# A nanobody against the ferredoxin subunit of biphenyl dioxygenase

The binder covers a patch of short strands and adjoining loops on the ferredoxin subunit of a bacterial biphenyl dioxygenase. This surface combines nonpolar leucine, valine, methionine and proline side chains with several acidic and basic ones. Every structure and outcome here comes from computation, and none from a binding measurement.

Target sequence: MALLTVAHVSELSPGEARAVEVGGRAIALFRREEGWYAIDNTCPHRGCPLAEGEVEKFLVTCPCHGSQFDIRTGAVVMPPALAPVRPYRVVVQGEDVQIEVP

Starting nanobody sequence: QVQLQESGGGLVQPGGSLRLSCAASGFTYKPPGSYWVRQAPEKGLEWVSTITSKDGRKYYKDSVKGRFTVSRDNAKNTLYLQMNSLKPEDAAQYYCAAIVRQGSLYKSYRGQGTQVTVSS

In silico complex, binder last:
């Protein structure tokens, strides 16, 4: 496991999300009032980008078919997706936003 | 206790229409979304359509786009599925479902279903 810097804290405001590529992985990074969260960016249903989805509290809605995932755990909450996405630990060190990848 | 009750199923000919209703009660706070699924004897449980609670966005399985319309009446706490141009492949037990937030967890609730039969 390695912590890799993917953004500066000033690059996203609460409510914003960004797709990042880190450690060969496409990851959706979310900033919320409550903190930072990261999950795989690829929806397991049809591969649509989760960073482009709308977020309500901790649920992201995939823009293509409306699958919903908990961004804290990666658990699938609403179909059509049937598999969870991988969650990643996010660490803020100074002004660096870091994601822990294998 | 959360309860969901579907109605409006029946027998129709190919090309016919049905409107399904799903009356909901017992929610302690607004669900994040509601959806329809169906189950035919040859297939497992299959997602059909979703409507989100906040902005009312609607999503459809590709094979029903343009034929089915999901909608919601918030005053009656009722979800609808208007099904037009029905095909034999649409015959199934139809269930409505809702996701309810309970503390830090999300729980799915599903009704007992209503049968849609399409035959000539």
């Amino acid at each position: 496991m390695a912590l890799l810097t993917v953004a500066h804290v000033s690059e996203l405001s609460p409510g914003e999300a960004r797709a990042v590529e880190v450690g060969g992985r496409a990851i959706a990074l979310f900033r919320r009032e409550e903190g930072w969260y990261a999950i795989d960016n690829t929806c397991p249903h049809r591969g649509c980008p989760l960073a482009e989805g709308e977020v309500e509290k901790f649920l992201v809605t995939c823009p293509c078919h409306g699958s919903q995932f908990d961004i804290r755990t990666g658990a699938v909450v609403m179909p059509p997706a049937l598999a969870p996405v991988r969650p990643y630990r996010v660490v803020v060190q100074g002004e660096d936003v870091q994601i822990e990848v294998p | 206790q959360v309860q969901l009750q579907e109605s409006g199923g029946g027998l129709v000919q190919p090309g016919g229409s049905l409107r399904l209703s799903c009356a909901a009660s017992g929610f302690t706070y607004k669900p994040p979304g509601s959806y329809w699924v169906r189950q035919a004897p040859e297939k497992g449980l299959e997602w059909v359509s979703t409507i989100t609670s906040k902005d009312g966005r609607k999503y459809y399985k590709d094979s029903v786009k343009g034929r089915f319309t999901v909608s919601r009446d918030n005053a009656k706490n009722t979800l609808y599925l208007q099904m037009n141009s029905l095909k034999p492949e649409d015959a199934a037990q139809y269930y409505c479902a809702a996701i309810v937030r309970q503390g830090s967890l999300y729980k799915s609730y599903r009704g007992q279903g209503t049968q849609v039969t399409v035959s000539s």

Numbering runs sequentially along each chain and follows no antibody scheme. In the starting model, the nanobody's three binding loops (CDR1, CDR2 and CDR3) and part of its framework meet the target. Each design makes replacements in the baseline, the best binder so far.

## Contacts around target H65, M78 and L59

Design 1 makes T50L and Y59H in CDR2. Binder T50 rests against target M78, and Y59 lies along target T61, C64, H65 and G66. On this prediction, the pair would make binding much weaker. The model finds no reliable placement for the binder. Leucine may crowd the methionine, or histidine may cover the target loop less well than tyrosine.

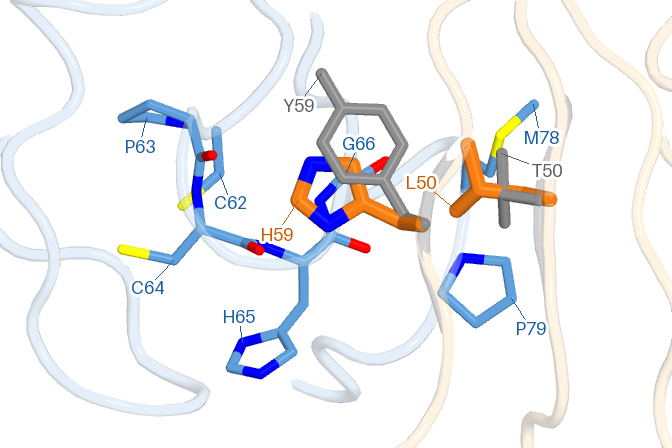
Y59H and T50L are laid onto the earlier pose near target C64, H65, G66 and M78, with old side chains gray, new ones orange and target residues blue. Only one of the repeated predictions is pictured each time, with dashes for its possible hydrogen bonds; some don't hold up in repeat predictions, and the text doesn't count them.

Design 2 combines Y35F and Y106R. Binder Y35 contacts target M78 and P79, while Y106 covers target L59 and V77. If I had to sum up the prediction briefly, it'd be far worse. No dependable complex emerges. A charged arginine plausibly suits those nonpolar side chains poorly, though the missing hydroxyl at binder position 35 could also matter.

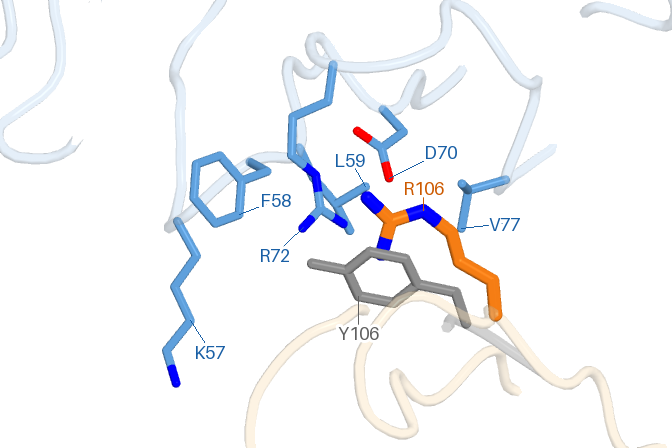
Y106R is laid onto the earlier pose beside target F58, L59 and V77.

Design 3 carries Y35W and S104H. Binder Y35 sits against target M78 and P79, and the S104 backbone hydrogen-bonds to target R72. With these in the binder, the forecast is a poorer binder than the baseline. Both new residues keep the old contacts, but binder Y59, D62 and I99 lose theirs with target T61, H65 and M78, respectively. The larger tryptophan may nudge the whole interface out of position.

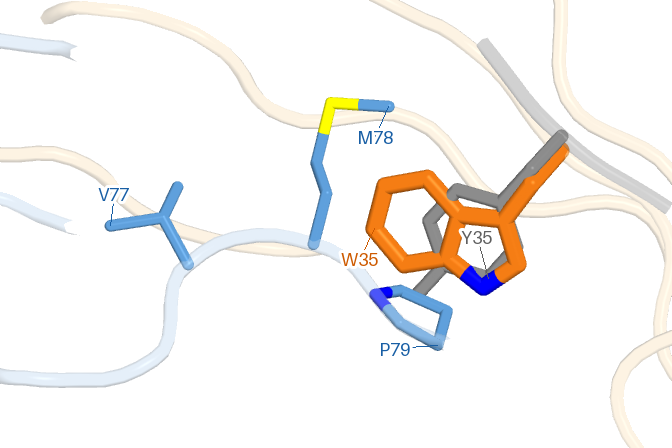
Y35W is shown with target V77, M78 and P79.

Design 4 pairs S34M with Y106F. Binder S34 only grazes target M78, whereas Y106 leans on target L59 and V77. Once evaluated, this binder is predicted to bind far more weakly than the baseline. Its position on the target is uncertain, so contacts cannot separate the added bulk of methionine from the loss of the tyrosine hydroxyl.

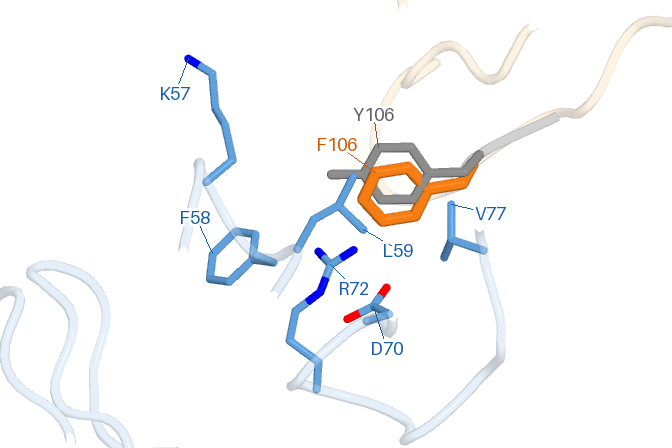
Y106F appears among target F58, L59, D70 and V77.

## CDR3 beside target K57 and R72

Design 5 introduces S104D and K107I. Binder S104 bonds through its backbone to target R72, and K107 has no lasting target contact. The variant is expected to show stronger binding than the baseline, and both replacements carry forward. D104 keeps the backbone bond, while I107 still has no steady partner. Both changes make CDR3 less positive, which may suit the neighborhood of target K57 and R72, but neither can be credited alone.

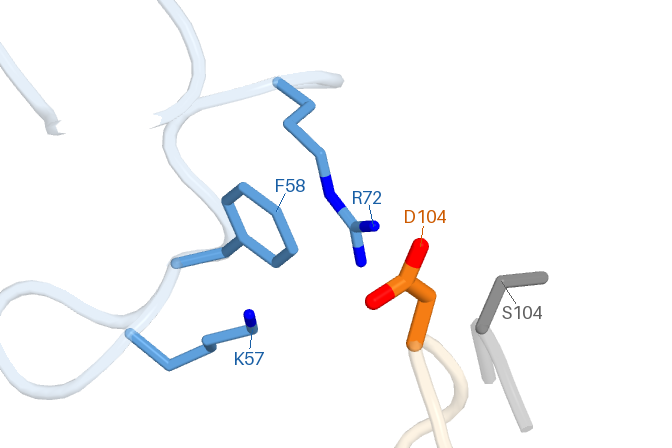
S104D is shown near target K57, F58 and R72.

## CDR1 and CDR3 over target L59 and M78

Design 6 makes P32N and Y106I. Binder P32 touches target L59. In the new baseline, binder Y106 contacts target L59 and V77 and also hydrogen-bonds to the backbone of target F58. On this prediction, the replacements would weaken binding. I106 keeps the nonpolar contacts but cannot form the hydrogen bond, and N32 merely brushes target E56, L59 and Q68. Binder R57 also loses its salt bridge to target E54. Any of these losses could contribute.

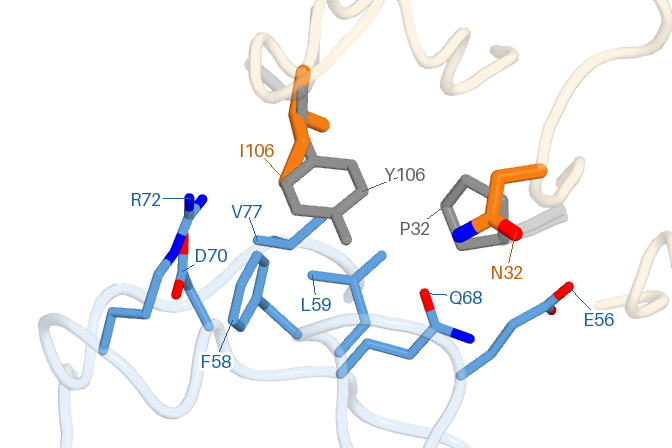
Y106I and P32N are drawn with target E56, F58, L59, Q68 and V77.

Design 7 puts P32L and Y106F at the same two positions, both neighbors of target L59. In a word, the computed result is worse. L32 still meets target L59, and F106 contacts target L59, D70 and V77, but the bond to the target F58 backbone is gone. Since the nonpolar contacts survive, the missing hydroxyl is a reasonable suspect, as is the loss of proline's rigidity.

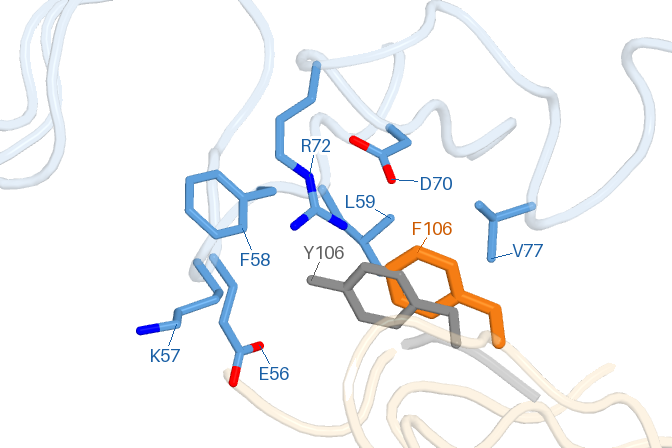
Y106F is shown beside target F58, L59, D70 and V77.

Design 8 combines G33A and S34M, where both old residues just skim target M78. With these in the binder, predicted binding is about on par with the baseline, and neither is kept. A33 makes fuller contact with target M78, while M34 remains marginal. Binder K30 gains a salt bridge to target E56 as binder P32 leaves target L59, so gains and losses may cancel. Methionine is evidently tolerable here, which argues against blaming it alone for design 4.

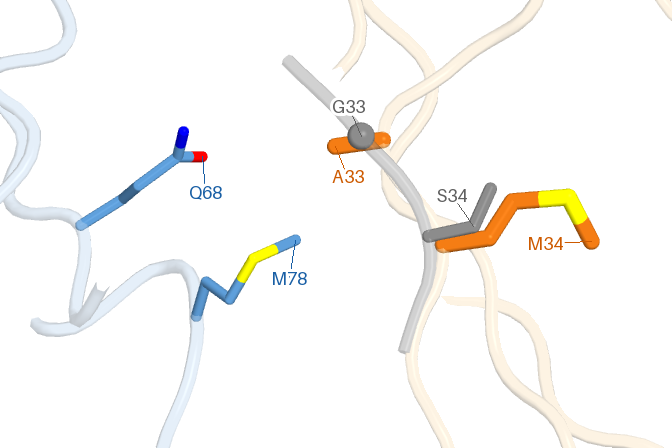
G33A and S34M appear with target Q68 and M78.

Design 9 carries P32V and Y106F. Both old residues rest on target L59, and Y106 also reaches target V77 and the F58 backbone. Evaluated in the model, this binder binds more weakly than the baseline. V32 retains target L59, and F106 meets target L59, D70 and V77 without the hydrogen bond. This echoes design 7 and again suggests a useful hydroxyl, although the proline changes in both.

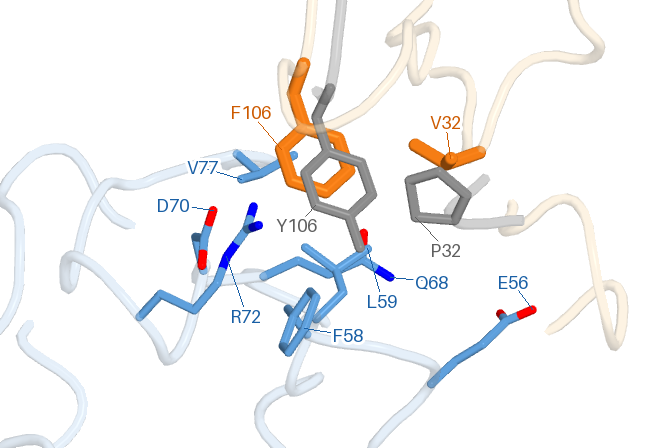
Y106F and P32V are shown around target F58, L59, D70 and V77.

## Target M78 and the stretch from E54 to G66

Design 10 introduces T50W and R101E. Binder T50 adjoins target M78, and R101 lies against target K57. The variant is expected to show much weaker binding than the baseline. It has no well-defined docking arrangement. Glutamate ought to suit a neighboring lysine, so the likelier cause is tryptophan overfilling the space a small threonine occupies.

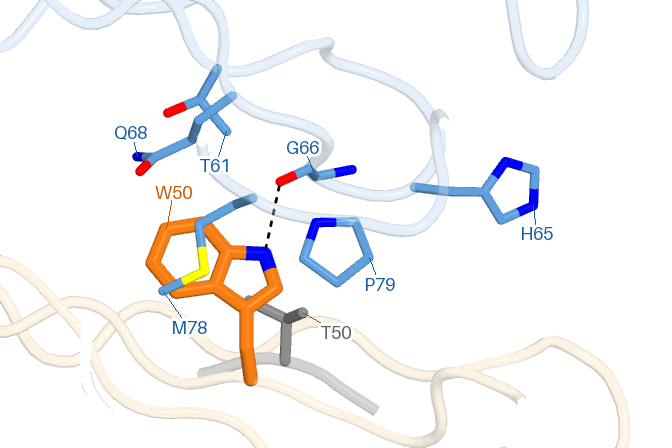
T50W is drawn among target T61, H65, G66, Q68 and M78.

Design 11 makes G33W and R57H. Binder G33 has only glancing contact with target M78, and R57 forms a salt bridge with target E54. On this prediction, binding would be far weaker. W33 reaches target E56, L59, Q68 and M78, but binder P32 loses target L59 and H57 has no stable partner. The added contacts apparently fail to offset the broken salt bridge, possible crowding in CDR1, or both.

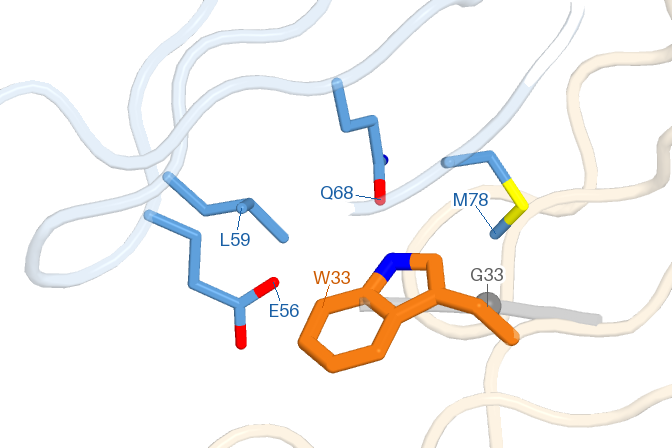
G33W is shown with target E56, L59, Q68 and M78.

Design 12 pairs P32R with Y59L. Binder P32 meets target L59, while binder Y59 spans target T61, C64, H65 and G66. My short summary of the prediction is much worse. R32 keeps target L59 and adds a salt bridge to target E56, but the new leucine holds no steady contact. Binder Y35 and T50 lose target M78, binder W47 trades target H65 for L82, and binder D104 pairs with target K57. Such widespread rearrangement suggests that the tyrosine helps set the binder's orientation.

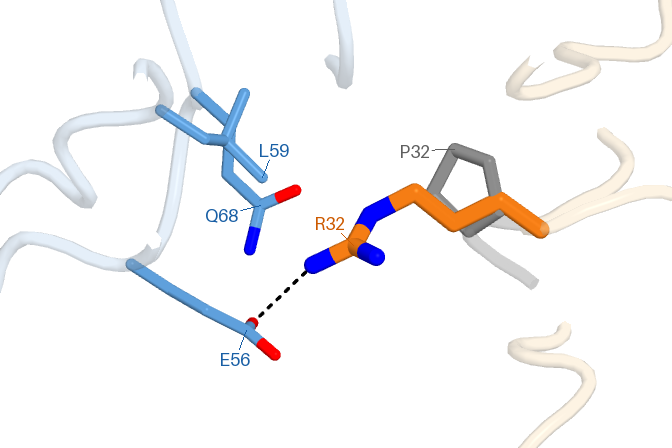
P32R is shown near target E56, L59 and Q68, with the old binder laid onto the new pose.

Design 13 combines K54R and Y59Q. Binder K54 touches target E56, and Y59 covers target T61 and C64 through G66. These replacements give what is predicted to be a far poorer binder than the baseline. The model cannot place it with confidence. Lysine to arginine is conservative, so suspicion falls on losing the broad tyrosine ring, in keeping with designs 1 and 12.

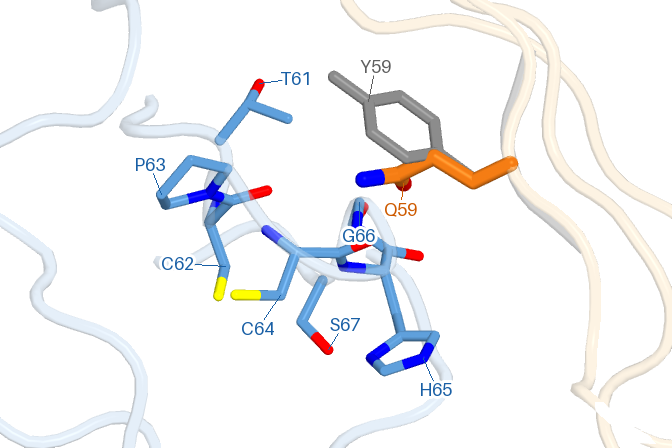
Y59Q is laid onto the earlier pose beside target T61, C64, H65 and G66.

Design 14 carries Y35V and R101E. Binder Y35 lies over target M78 and P79, and R101 sits against target K57. On evaluation, it is predicted to bind more weakly than the baseline. E101 keeps its contact and forms a salt bridge with target K57, while V35 retains target M78 but no longer reaches P79. The lost ring probably costs more than the charge pair returns. With design 3, this suggests that binder position 35 is sensitive to side-chain size.

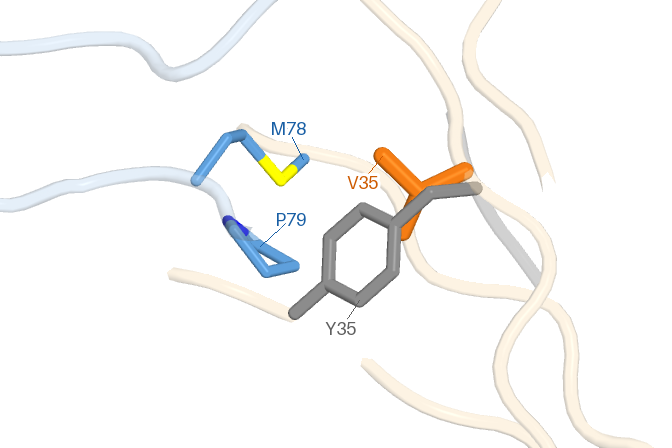
Y35V appears beside target M78 and P79.

Design 15 introduces P32L and G33E. Binder P32 contacts target L59, and G33 lightly brushes target M78. The variant is expected to bind much more weakly than the baseline. No trustworthy bound arrangement results. Because L32 still allows a defined complex in design 7, a charged glutamate beside the target's methionine seems the more disruptive change.

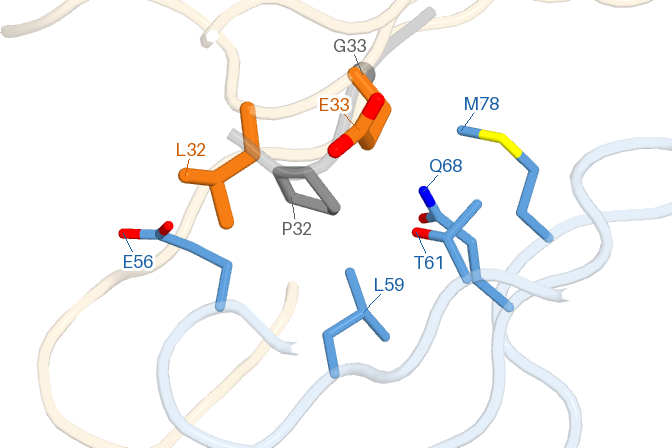
P32L and G33E are drawn with target E56, L59, Q68 and M78.

## The charged residues of CDR2 and CDR3

Design 16 makes R101K and D104S. Binder R101 lies along target K57, and the D104 backbone bonds to target R72. On this prediction, the pair would make binding weaker. Neither new residue keeps a persistent target contact. Serine makes that backbone bond in the starting design, so its loss here probably reflects a shifted loop. The result fits a benefit from aspartate's charge, without isolating it.

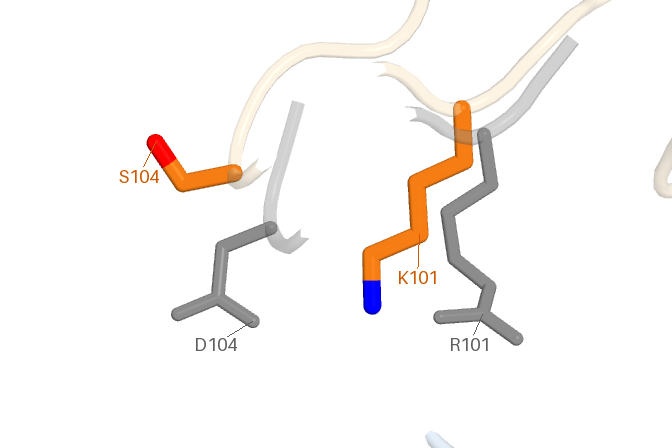
D104S and R101K are shown with the old binder laid onto the new pose and no target residue near enough to draw.

Design 17 combines R57N and D104F. Binder R57 is salt-bridged to target E54, and D104 makes the backbone bond to target R72. Summed up, the computed outcome is far worse. The binder's placement is too uncertain to read contacts from. Each replacement removes a charge that complements the nearby target surface, which is a plausible cause.

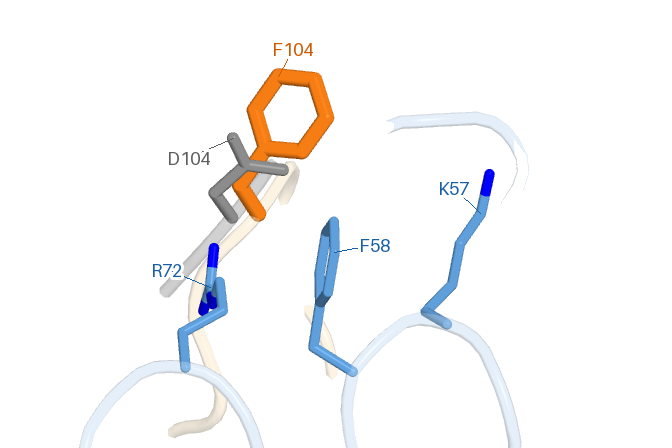
D104F is shown near target K57, F58 and R72.

## Around target Q68, V77 and M78

Design 18 carries G33S and T52L. Binder G33 grazes target M78, and T52 is similarly peripheral to target Q68. With these in the binder, the forecast is a better binder than the baseline, and both carry forward. S33 still only skims target M78, and L52 brushes target T61 and Q68. Binder P32 loses target L59, and binder D55 comes near the like-charged target E54. These contacts do not explain the gain.

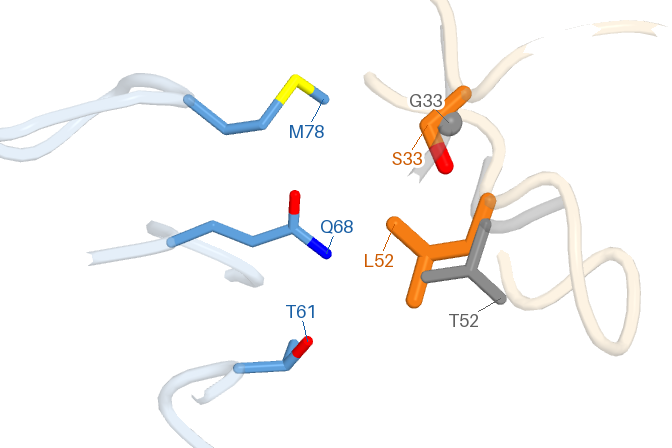
T52L and G33S appear with target T61, Q68 and M78.

Design 19 makes I99V and S108N. Binder I99 rests against target V77 and M78, while S108 has no regular target partner. Evaluated in the model, this binder binds more strongly than the baseline and takes its place. V99 preserves both contacts, N108 hydrogen-bonds to the backbone of target V77, and binder S33 now settles against target M78. Asparagine's longer reach probably permits the new bond, and the smaller valine may allow a closer fit, though their shares are unresolved.

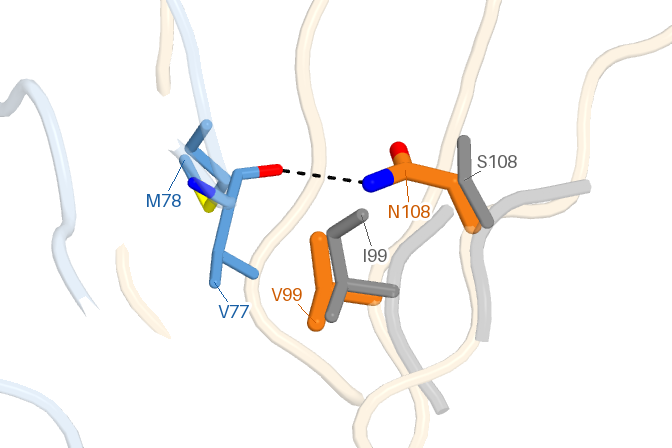
I99V and S108N are shown beside target V77 and M78.

## The whole interface

Design 19 is the overall best, carrying G33S, T52L, I99V, S104D, K107I and S108N. It is predicted to bind far better than the starting nanobody, and its interface is modelled with confidence.

Final nanobody sequence: QVQLQESGGGLVQPGGSLRLSCAASGFTYKPPSSYWVRQAPEKGLEWVSTILSKDGRKYYKDSVKGRFTVSRDNAKNTLYLQMNSLKPEDAAQYYCAAVVRQGDLYINYRGQGTQVTVSS

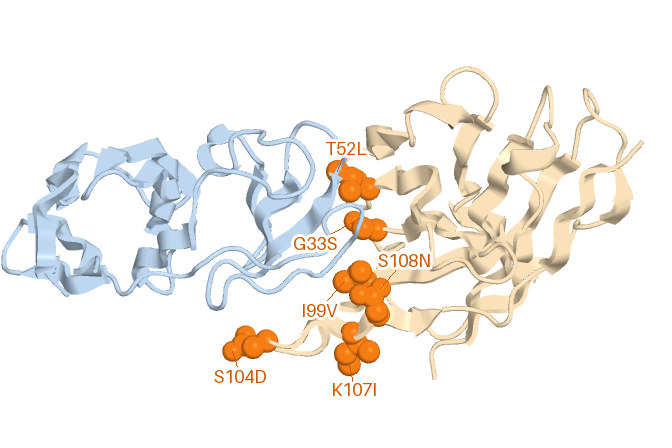
The whole final complex shows the target in pale blue and the binder in pale orange, with side chains that differ from the start as orange spheres.

The predictions favor close coverage of the target's nonpolar stretch from V77 to P80, using aromatic rings at binder Y35 and W47 and compact side chains at S33, T50 and V99. They also favor tyrosine at binder position 59, along target C64 to G66, and at position 106, where the ring covers target L59 and V77 and the hydroxyl can bond to the target F58 backbone. Binder N108 supplies another hydrogen bond to target backbone.

Around this core, the favored design matches charges: binder R57 with target E54, binder K30 with target E56, binder D62 with target R46, and binder D104 near target R72.

Because replacements come in pairs, the cautions for individual positions are inferences. The predictions argue against bulky residues at binder position 50, large or acidic ones at 33, replacing the tyrosines at 35, 59 and 106, and removing the charges at 57 and 104. They favor small adjustments around intact aromatic contacts over trading one of those rings for a new salt bridge.